A glutamate with a negatively charged side chain sits on a helix of the Mini-circle protein from Actinomycetes, the target of this nanobody design. Around it lie a glycine-containing loop, several hydrophobic residues and further charged ones.

Target sequence: MPDNQIRNGTERLIIENLLDHNREALIETVRGLTEAQARRRLVASLTTPISLIKHAAGAERIWFQRFWAGLEESECDGYSRRDEGTFTVTDDESLADVIAEFQRASQKSREIAAGFDLDDTKDNPREGTVSMRWTLLAMIQEFARHAGHGDILREQIDRPTPRNPHAEMEAPGPAT

Starting nanobody: EVQLVESGGGLVQAGGSLRLSCVASGIISSKDSLAWYRQPPGNERDWVATIINTFTVYADSVKGRFTVSRDNAKNTLYLQMNSLEPEDTATYYCWDRQNNIWGQGTLVTVSS

This is the structural model for those sequences.
């Protein structure tokens, strides 16, 4: 994606632009992967390239649809529970589908957020009183962190490294 | 404190259209999450649509047929209902989710 970062402007313009930059950074970690690559288990946790994108869609829905818009779970346009299920990707969900769902959730978040001023507040049972400003910044923080996780996973996919150097050295002599 | 009054219900043949209105007695903000619900005879209230600012979302059963909108200058929420089916027969309520205020309802009957 082009570097369209806005580094000078109103606070809201800069925050929203940086959030969009990180939404795209997440998507870039999986762009061009096959279905098998996107699902590779490269770490001990259940984290995979595709699960990070699905989790990001869930975070969008939890904060903007469930919390700021006040929707019930059944009223949201996709998965919106705060649990480990945000990392669960079924065989029926393609990488393209998960990306499209994240982009759709992001667009709905923009529409909801546009109805609030940065200093508007709501009470959250886990975080206490939070503002729209804090919510946007918290989303930047979360997405940047997960894009970093995705970058490391992507590096392992693109440039695989032997898992155990001793196993390689203990194999039969150099293959011809 | 806001009171909500629905109107525009009535009898319509299948395939027809109706436009429901919900007029608030006070100022409604773009930050208010406003919704339409409906209660079919003998059943629970079902969610139909929600609007907050420009964000809209619809129940699957009405997508493509119903459109929610608002006119903040008139303190009014609208529901445009097209391609009505007998299954759309219900009392329709508007709801201000933020203040937990319901209207009294307007009956829509869709005949075959």
């Amino acid at each position: 994606m082009p570097d369209n970062q806005i580094r000078n402007g109103t606070e809201r313009l800069i925050i929203e632009n940086l959030l969009d930059h990180n939404r795209e950074a997440l998507i870039e970690t999986v762009r061009g992967l096959t279905e098998a690559q996107a699902r590779r288990r490269l770490v001990a946790s259940l984290t995979t390239p595709i699960s990070l994108i699905k989790h990001a869609a869930g975070a969008e829905r939890i904060w903007f649809q469930r919390f700021w818009a006040g929707l019930e779970e059944s009223e949201c346009d996709g998965y919106s529970r705060r649990d480990e299920g945000t990392f669960t990707v079924t065989d029926d969900e393609s990488l393209a589908d998960v990306i499209a769902e994240f982009q759709r959730a992001s667009q709905k978040s923009r529409e909801i957020a546009a109805g609030f001023d940065l200093d508007d507040t709501k009470d959250n049972p886990r975080e206490g009183t939070v503002s729209m400003r804090w919510t946007l910044l918290a989303m930047i923080q979360e997405f940047a962190r997960h894009a970093g996780h995705g970058d490391i996973l992507r590096e392992q996919i693109d440039r695989p490294t032997p898992r155990n150097p001793h196993a390689e050295m203990e194999a039969p002599g150099p293959a011809t | 404190e806001v009171q909500l009054v629905e109107s525009g219900g009535g009898l319509v043949q299948a395939g027809g259209s109706l436009r429901l209105s919900c007029v608030a007695s006070g100022i409604i903000s773009s930050k208010d999450s406003l919704a339409w619900y409906r209660q079919p005879p003998g059943n629970e209230r079902d969610w139909v649509a929600t609007i907050i600012n420009t964000f809209t979302v619809y129940a699957d059963s009405v997508k493509g047929r119903f459109t929610v909108s608002r006119d903040n200058a008139k303190n009014t929420l609208y529901l445009q209902m097209n391609s009505l089916e007998p299954e759309d027969t219900a009392t329709y309520y508007c709801w201000d989710r933020q203040n937990n205020i319901w209207g009294q309802g307007t009956l829509v009957t869709v005949s075959s």

Residues are numbered sequentially along each chain, not by an antibody scheme, and CDR1, CDR2 and CDR3 are the nanobody's binding loops. All structures and binding effects here are computed predictions, not experimental observations.

## Variant 1: K31Y, S33N, T50N, N53Y

The binder receives K31Y and S33N in CDR1, and T50N and N53Y in CDR2. The starting design has no reliable placement on the target, so the old residues have no known partners.

The variant ranks worse than the start. Its placement is also uncertain, and contacts cannot explain the result. The start remains the running best.

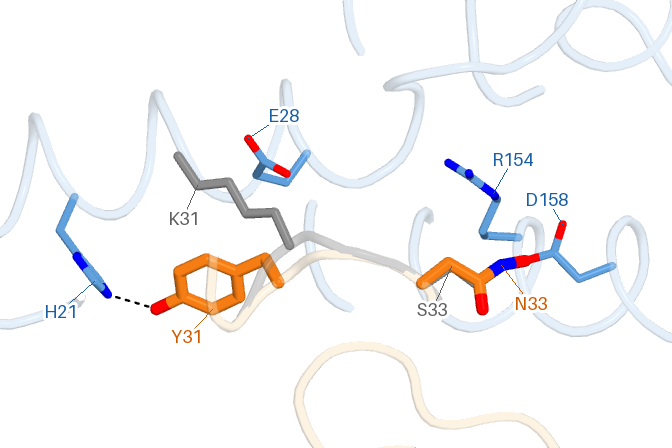
K31Y and S33N near target H21, E28, R154 and D158, with the old binder laid onto the new pose, old side chains in gray, new ones in orange and target residues in blue. Here and below, any dashes link polar atoms that lie close in one sampled model; the discussion ignores those that don't recur across predictions.

## Variant 2: F55P, T56D

In CDR2, F55P exchanges an aromatic ring for proline, and T56D adds a negative charge. Neither old residue has contacts that can be trusted.

The predicted effect is negative, and both replacements are dropped. Proline may constrain the loop unfavorably, but without a settled binding geometry this is conjecture.

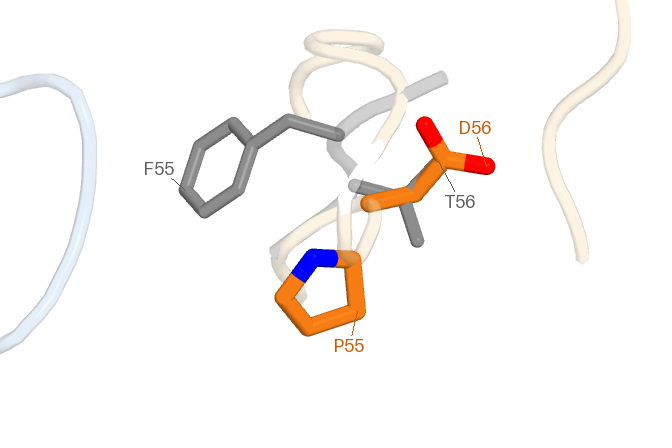
F55P and T56D, with the old binder laid onto the new pose and no target residue close enough to draw.

## Variant 3: S33N

S33N alone turns a small CDR1 hydroxyl, with no established partner, into a longer amide.

This variant ranks worse, and the start is kept. Asparagine appears less suitable than serine here, though the unresolved complex does not show why.

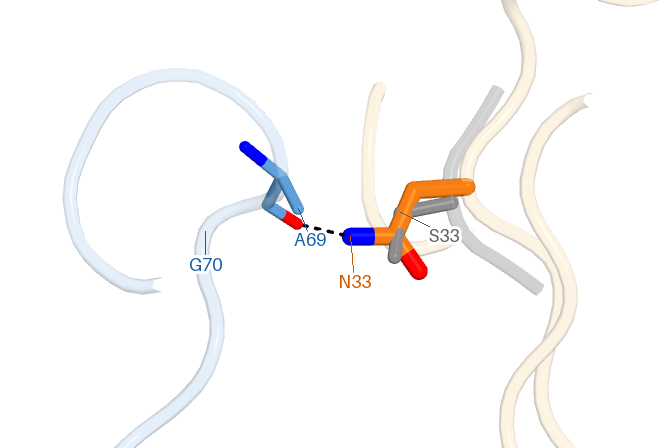
S33N beside target A69 and G70.

## Variant 4: R97H

In CDR3, R97H replaces a long, positively charged arginine, whose contacts are unknown, with a compact and mostly neutral histidine.

The modelled interface improves, and this variant becomes the running best. The binder now has a credible placement, in which its H97 hydrogen-bonds to target E75 and its S33 to the backbone of target A69. Histidine can donate a hydrogen bond to a carboxylate, and its shorter reach may suit this version of the binder.

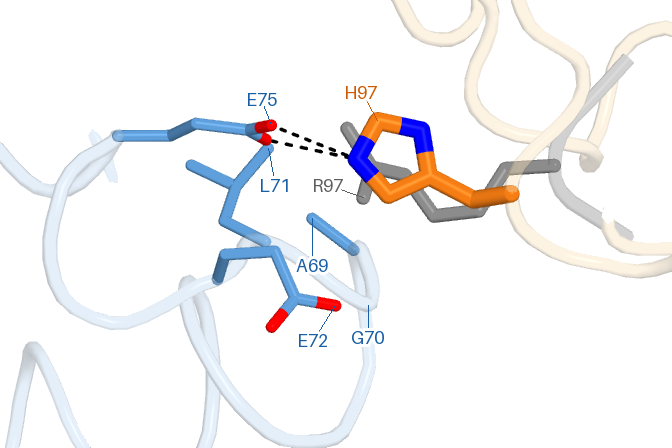
R97H with target A69, G70, L71, E72 and E75.

## Variant 5: S33N, N100D

S33N is now paired with N100D in CDR3. Binder S33 hydrogen-bonds to the backbone of target A69, while binder N100 makes no lasting contact.

Predicted affinity decreases sharply, and the binder loses its defined position. Asparagine could crowd the target backbone, or aspartate could be repelled by the acidic surface, but this pair cannot separate the two. Neither is kept.

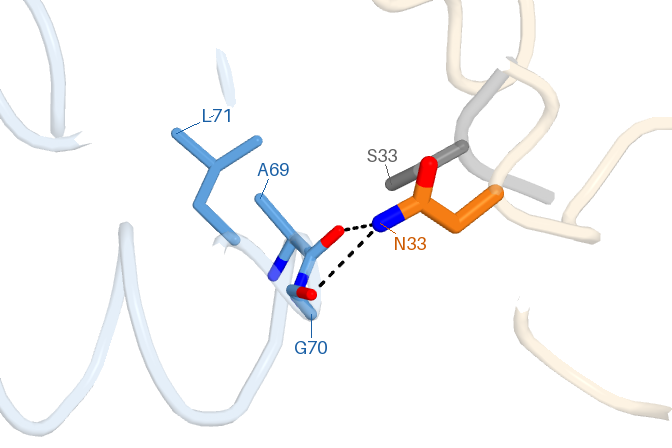
S33N near target A69, G70 and L71.

## Variant 6: S33N

S33N is made by itself on the H97 design, altering the serine that bonds to the backbone of target A69.

The variant ranks far worse, has no dependable placement and is discarded. S33N is thus enough for a large predicted loss without N100D. A residue this close to the target's main chain probably has little room for a branched amide.

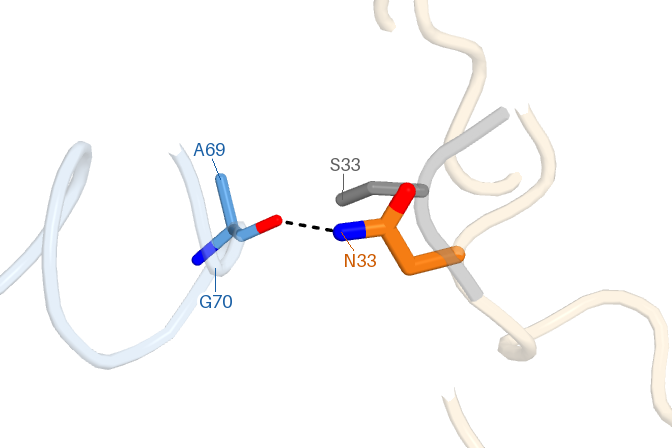
S33N next to target A69 and G70.

## Variant 7: N53V, T54S, F55I, H97R

CDR2 receives N53V, T54S and F55I, while H97R restores arginine in CDR3. Beforehand, binder N53 rests against target G115 and bonds to its backbone, T54 has no steady partner, F55 lies against target K108, E111 and I112, and H97 bonds to target E75.

Predicted affinity increases, and all four replacements enter the running best. Binder V53 touches target G115 and F116, S54 hydrogen-bonds to the backbone of target E111, and I55 keeps the phenylalanine's partners. R97 forms a salt bridge with target E75 and bonds to the backbone of target G70.

Elsewhere, binder V57 comes to rest on target E75, while binder Y37, I52 and W95 lose their contacts with target E75, F116 and E72, respectively. Compact aliphatic side chains may fit the target helix better and let arginine reach its partners, but no single replacement can take the credit.

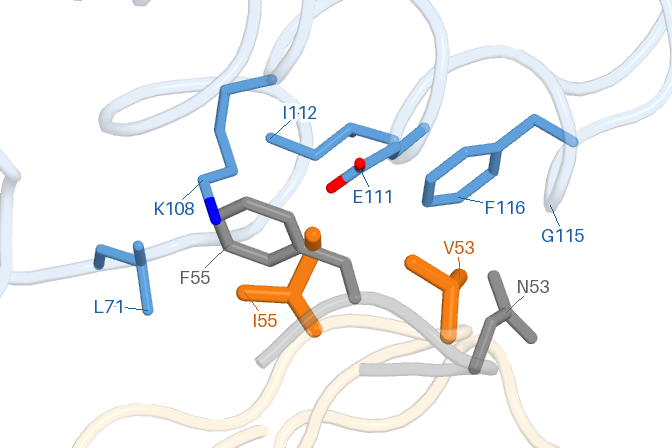
F55I and N53V with target L71, K108, E111, I112, G115 and F116.

## Variant 8: I52Y, S54N, I55N, R97M

I52Y enlarges the binder residue touching target A69, and S54N alters the one bonded to the backbone of target E111. I55N puts an amide against target K108, E111 and I112, and R97M neutralizes the partner of target G70 and E75.

The set is predicted to destabilize the complex greatly and is rejected. No clear binding geometry remains. Methionine cannot form the salt bridge and asparagine offers little nonpolar surface, either of which could contribute.

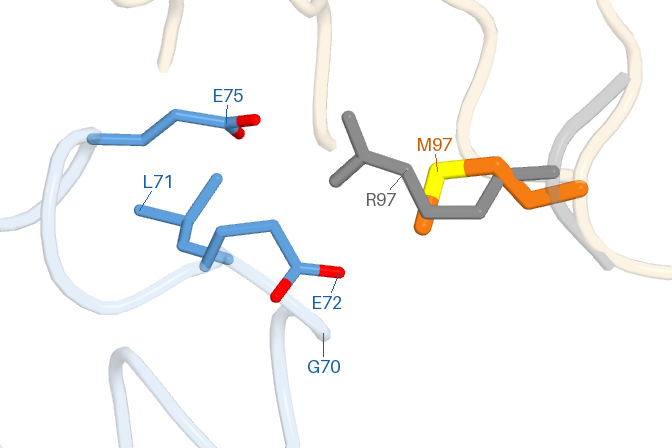
R97M near target G70, L71, E72 and E75, with the variant laid onto the earlier design's pose.

## Variant 9: I52V

I52V shortens by one carbon the CDR2 side chain that leans on target A69.

The predicted effect is positive, and V52 is carried forward. Valine touches the same alanine, so the contacts do not explain the gain. Perhaps the smaller branched side chain fits more easily while staying hydrophobic.

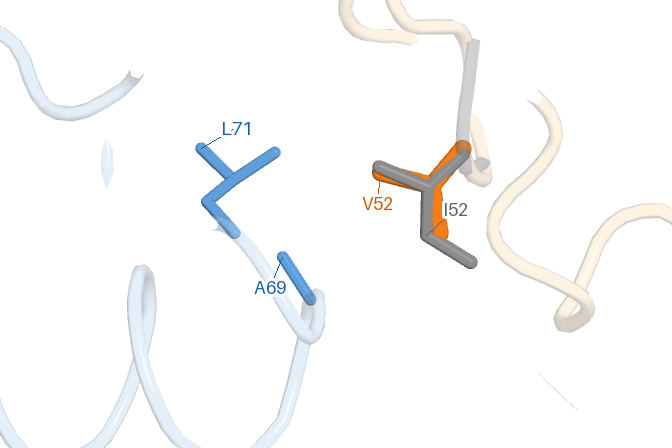
I52V beside target A69 and L71.

## Variant 10: V52I, V53G, I55L, N99R

V52I, V53G and I55L reshape CDR2, and N99R adds a charge to CDR3. Binder V52 touches target A69, V53 meets target I112, G115 and F116, and I55 meets target K108 and I112. N99 has no regular partner.

The modelled interface deteriorates badly, leaving the placement uncertain, and the running best stands. V52I undoes a favorable step, and glycine probably adds to the cost by removing a packing side chain and loosening the loop.

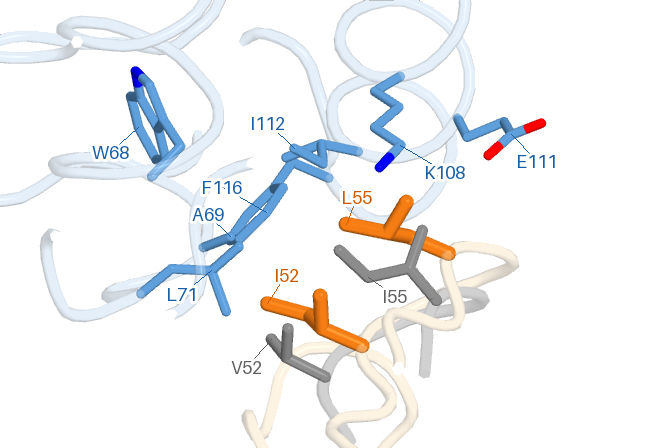
I55L and V52I with target W68, A69, L71, K108, E111, I112 and F116.

## Variant 11: K31P

K31P puts proline into CDR1. The lysine it replaces forms salt bridges with target D117 and D120 and lies against target F116 and D120.

Predicted affinity decreases steeply, no reliable pose remains, and K31 stays. Lysine seems well matched here, with a hydrocarbon stem for the aromatic ring and a positive tip for the aspartates. Proline lacks that reach and charge, and may also distort the loop.

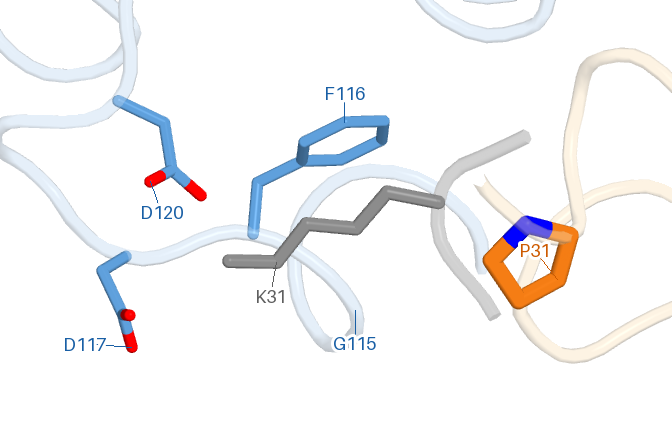
K31P near target G115, F116, D117 and D120, with the variant laid onto the earlier design's pose.

## Variant 12: S30N, S33P

S30N and S33P replace two CDR1 serines. Binder S30 has no persistent contact, and S33 by now only grazes target A69 and G70.

The pair is predicted to stabilize the complex and joins the running best. P33 nestles against target G70, while N30 still has no steady partner. Binder framework residue W47 gains a hydrogen bond to target E75, and binder T50 loses touch with target L71. Proline's compact ring may fit against glycine where asparagine's amide does not, which suggests that shape matters more than hydrogen bonding at position 33.

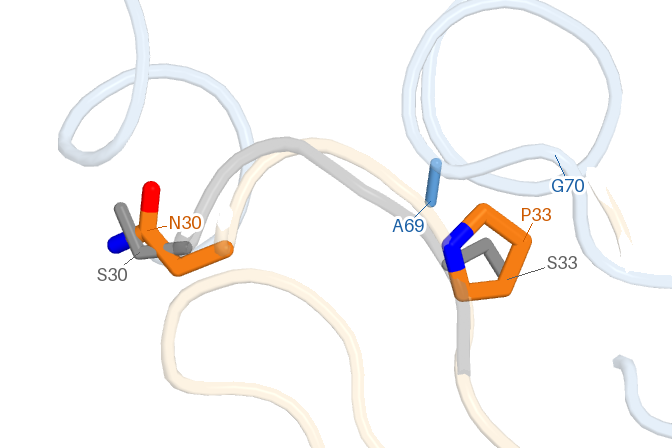
S33P and S30N with target A69 and G70.

## Variant 13: K31Y, P33S, V52I, I55T

K31Y replaces the binder's partner for target F116, D117 and D120. P33S and V52I restore the starting residues opposite target G70 and A69, and I55T brings a hydroxyl to the contact with target K108, E111 and I112.

The variant ranks far worse, cannot be placed with confidence and is set aside. Losing the lysine's salt bridges is a plausible cause, although the other replacements may share the blame.

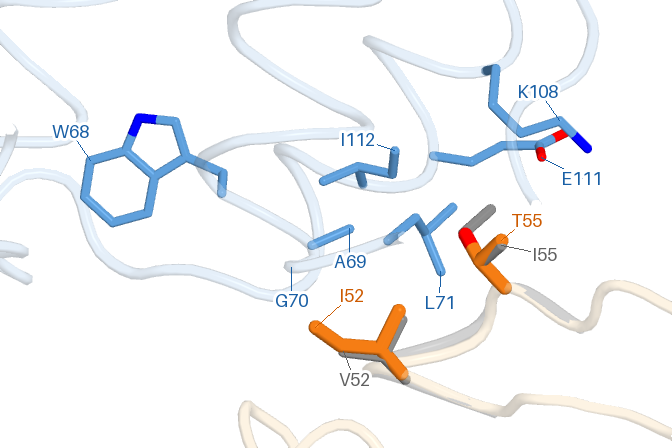
I55T and V52I near target residues including A69, K108, E111 and I112, with the variant laid onto the earlier design's pose.

## Variant 14: T50I, V53I, I55H, R97Y

T50I replaces a threonine hydrogen-bonded to target E75, and R97Y the arginine that engages target E75 and G70. V53I enlarges the residue on target G115 and F116, while I55H sets a polar ring against target K108, E111 and I112.

The predicted effect is strongly negative, with no settled pose, and nothing is retained. Depriving E75 of both a hydroxyl and a positive partner is likely costly, though neither change is isolated.

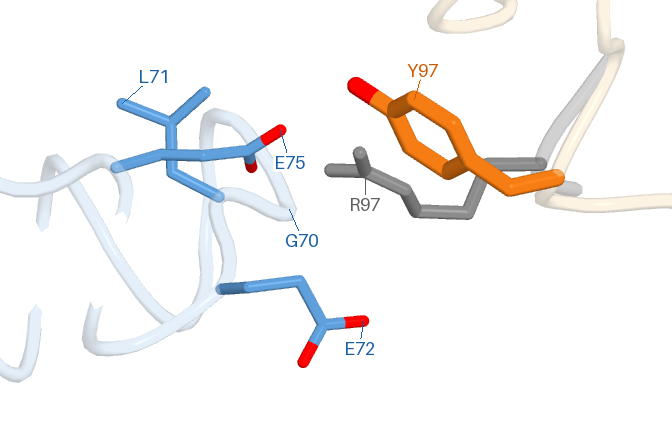
R97Y near target G70, L71, E72 and E75, with the variant laid onto the earlier design's pose.

## Variant 15: N30S, N99R

N30S restores serine in CDR1, and N99R introduces arginine in CDR3. Neither asparagine touches the target consistently.

Predicted affinity is essentially unchanged, and the running best is kept. The new residues also find no steady partners. Unless their effects cancel, this points to S33P as the source of the gain in variant 12.

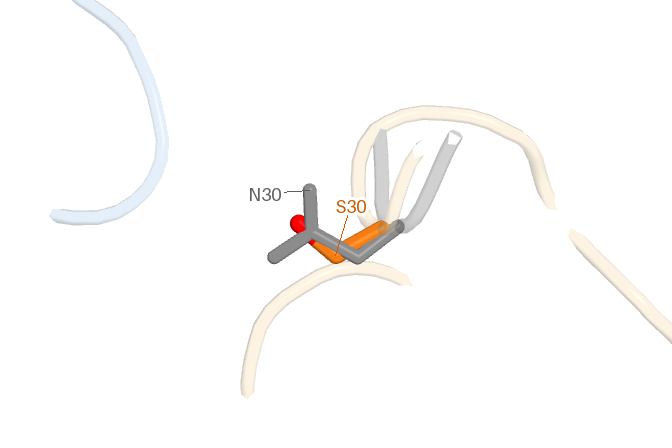
N30S, with no target residue close enough to draw.

## Variant 16: P33N, T50K, V57Y, R97K

P33N changes the binder residue resting on target G70. T50K, V57Y and R97K change residues that meet target E75 through a hydrogen bond, packing and a salt bridge, respectively. R97 also bonds to the backbone of target G70.

The modelled interface deteriorates severely, the placement becomes unclear, and the variant is dropped. Asparagine at 33 is unfavorable in earlier designs, and larger residues at 50 and 57 may crowd E75. Lysine at 97 keeps the charge but may not span both of arginine's partners.

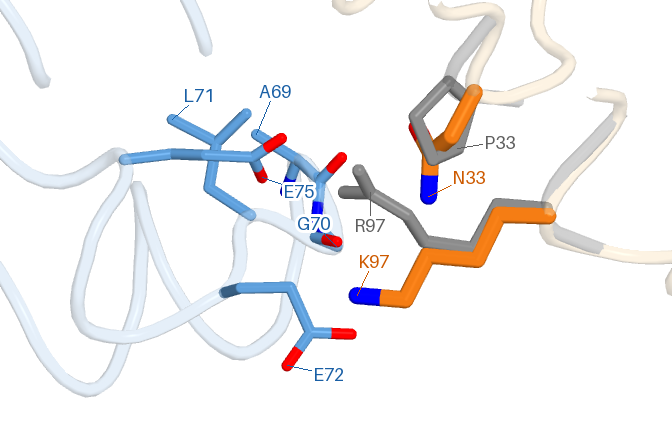
R97K and P33N near target A69, G70, L71, E72 and E75, with the variant laid onto the earlier design's pose.

## The final design

The best design overall is variant 12: EVQLVESGGGLVQAGGSLRLSCVASGIISNKDPLAWYRQPPGNERDWVATIVVSITVYADSVKGRFTVSRDNAKNTLYLQMNSLEPEDTATYYCWDRQNNIWGQGTLVTVSS

It differs from the start by S30N, S33P, I52V, N53V, T54S and F55I, with arginine back at position 97. It ranks far better than the start, and its interface is predicted with confidence.

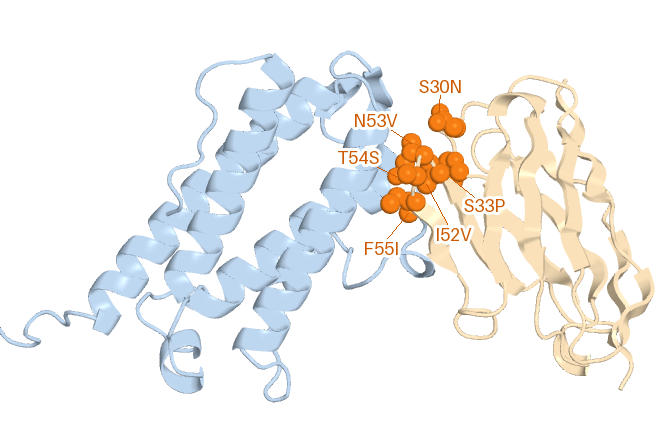
The whole final complex, with the target in pale blue, the binder in pale orange and side chains that differ from the start as orange spheres.

## What the predictions favor

The predictions favor positive side chains opposite the target's acidic spots. Binder K31 pairs with target D117 and D120 while lying on F116, and binder R97 links target E75 with the G70 backbone. Histidine at 97 ranks better in the starting design, so arginine's value probably depends on its surroundings. Binder W47 and T50 also donate hydrogen bonds to E75, and V57 packs against it.

Elsewhere, compact residues are preferred: P33 on target G70, V52 on target A69, V53 on target G115 and F116, and I55 on target K108, E111 and I112. The small, polar S54 bonds to the backbone of target E111, while binder positions 30 and 99 appear tolerant.

The clearest things to avoid are asparagine at 33, proline at 31 and the larger isoleucine at 52, each isolated by a single replacement. With less certainty, the combined replacements also argue against glycine at 53, polar residues at 55, and crowding target E75 or removing its partners.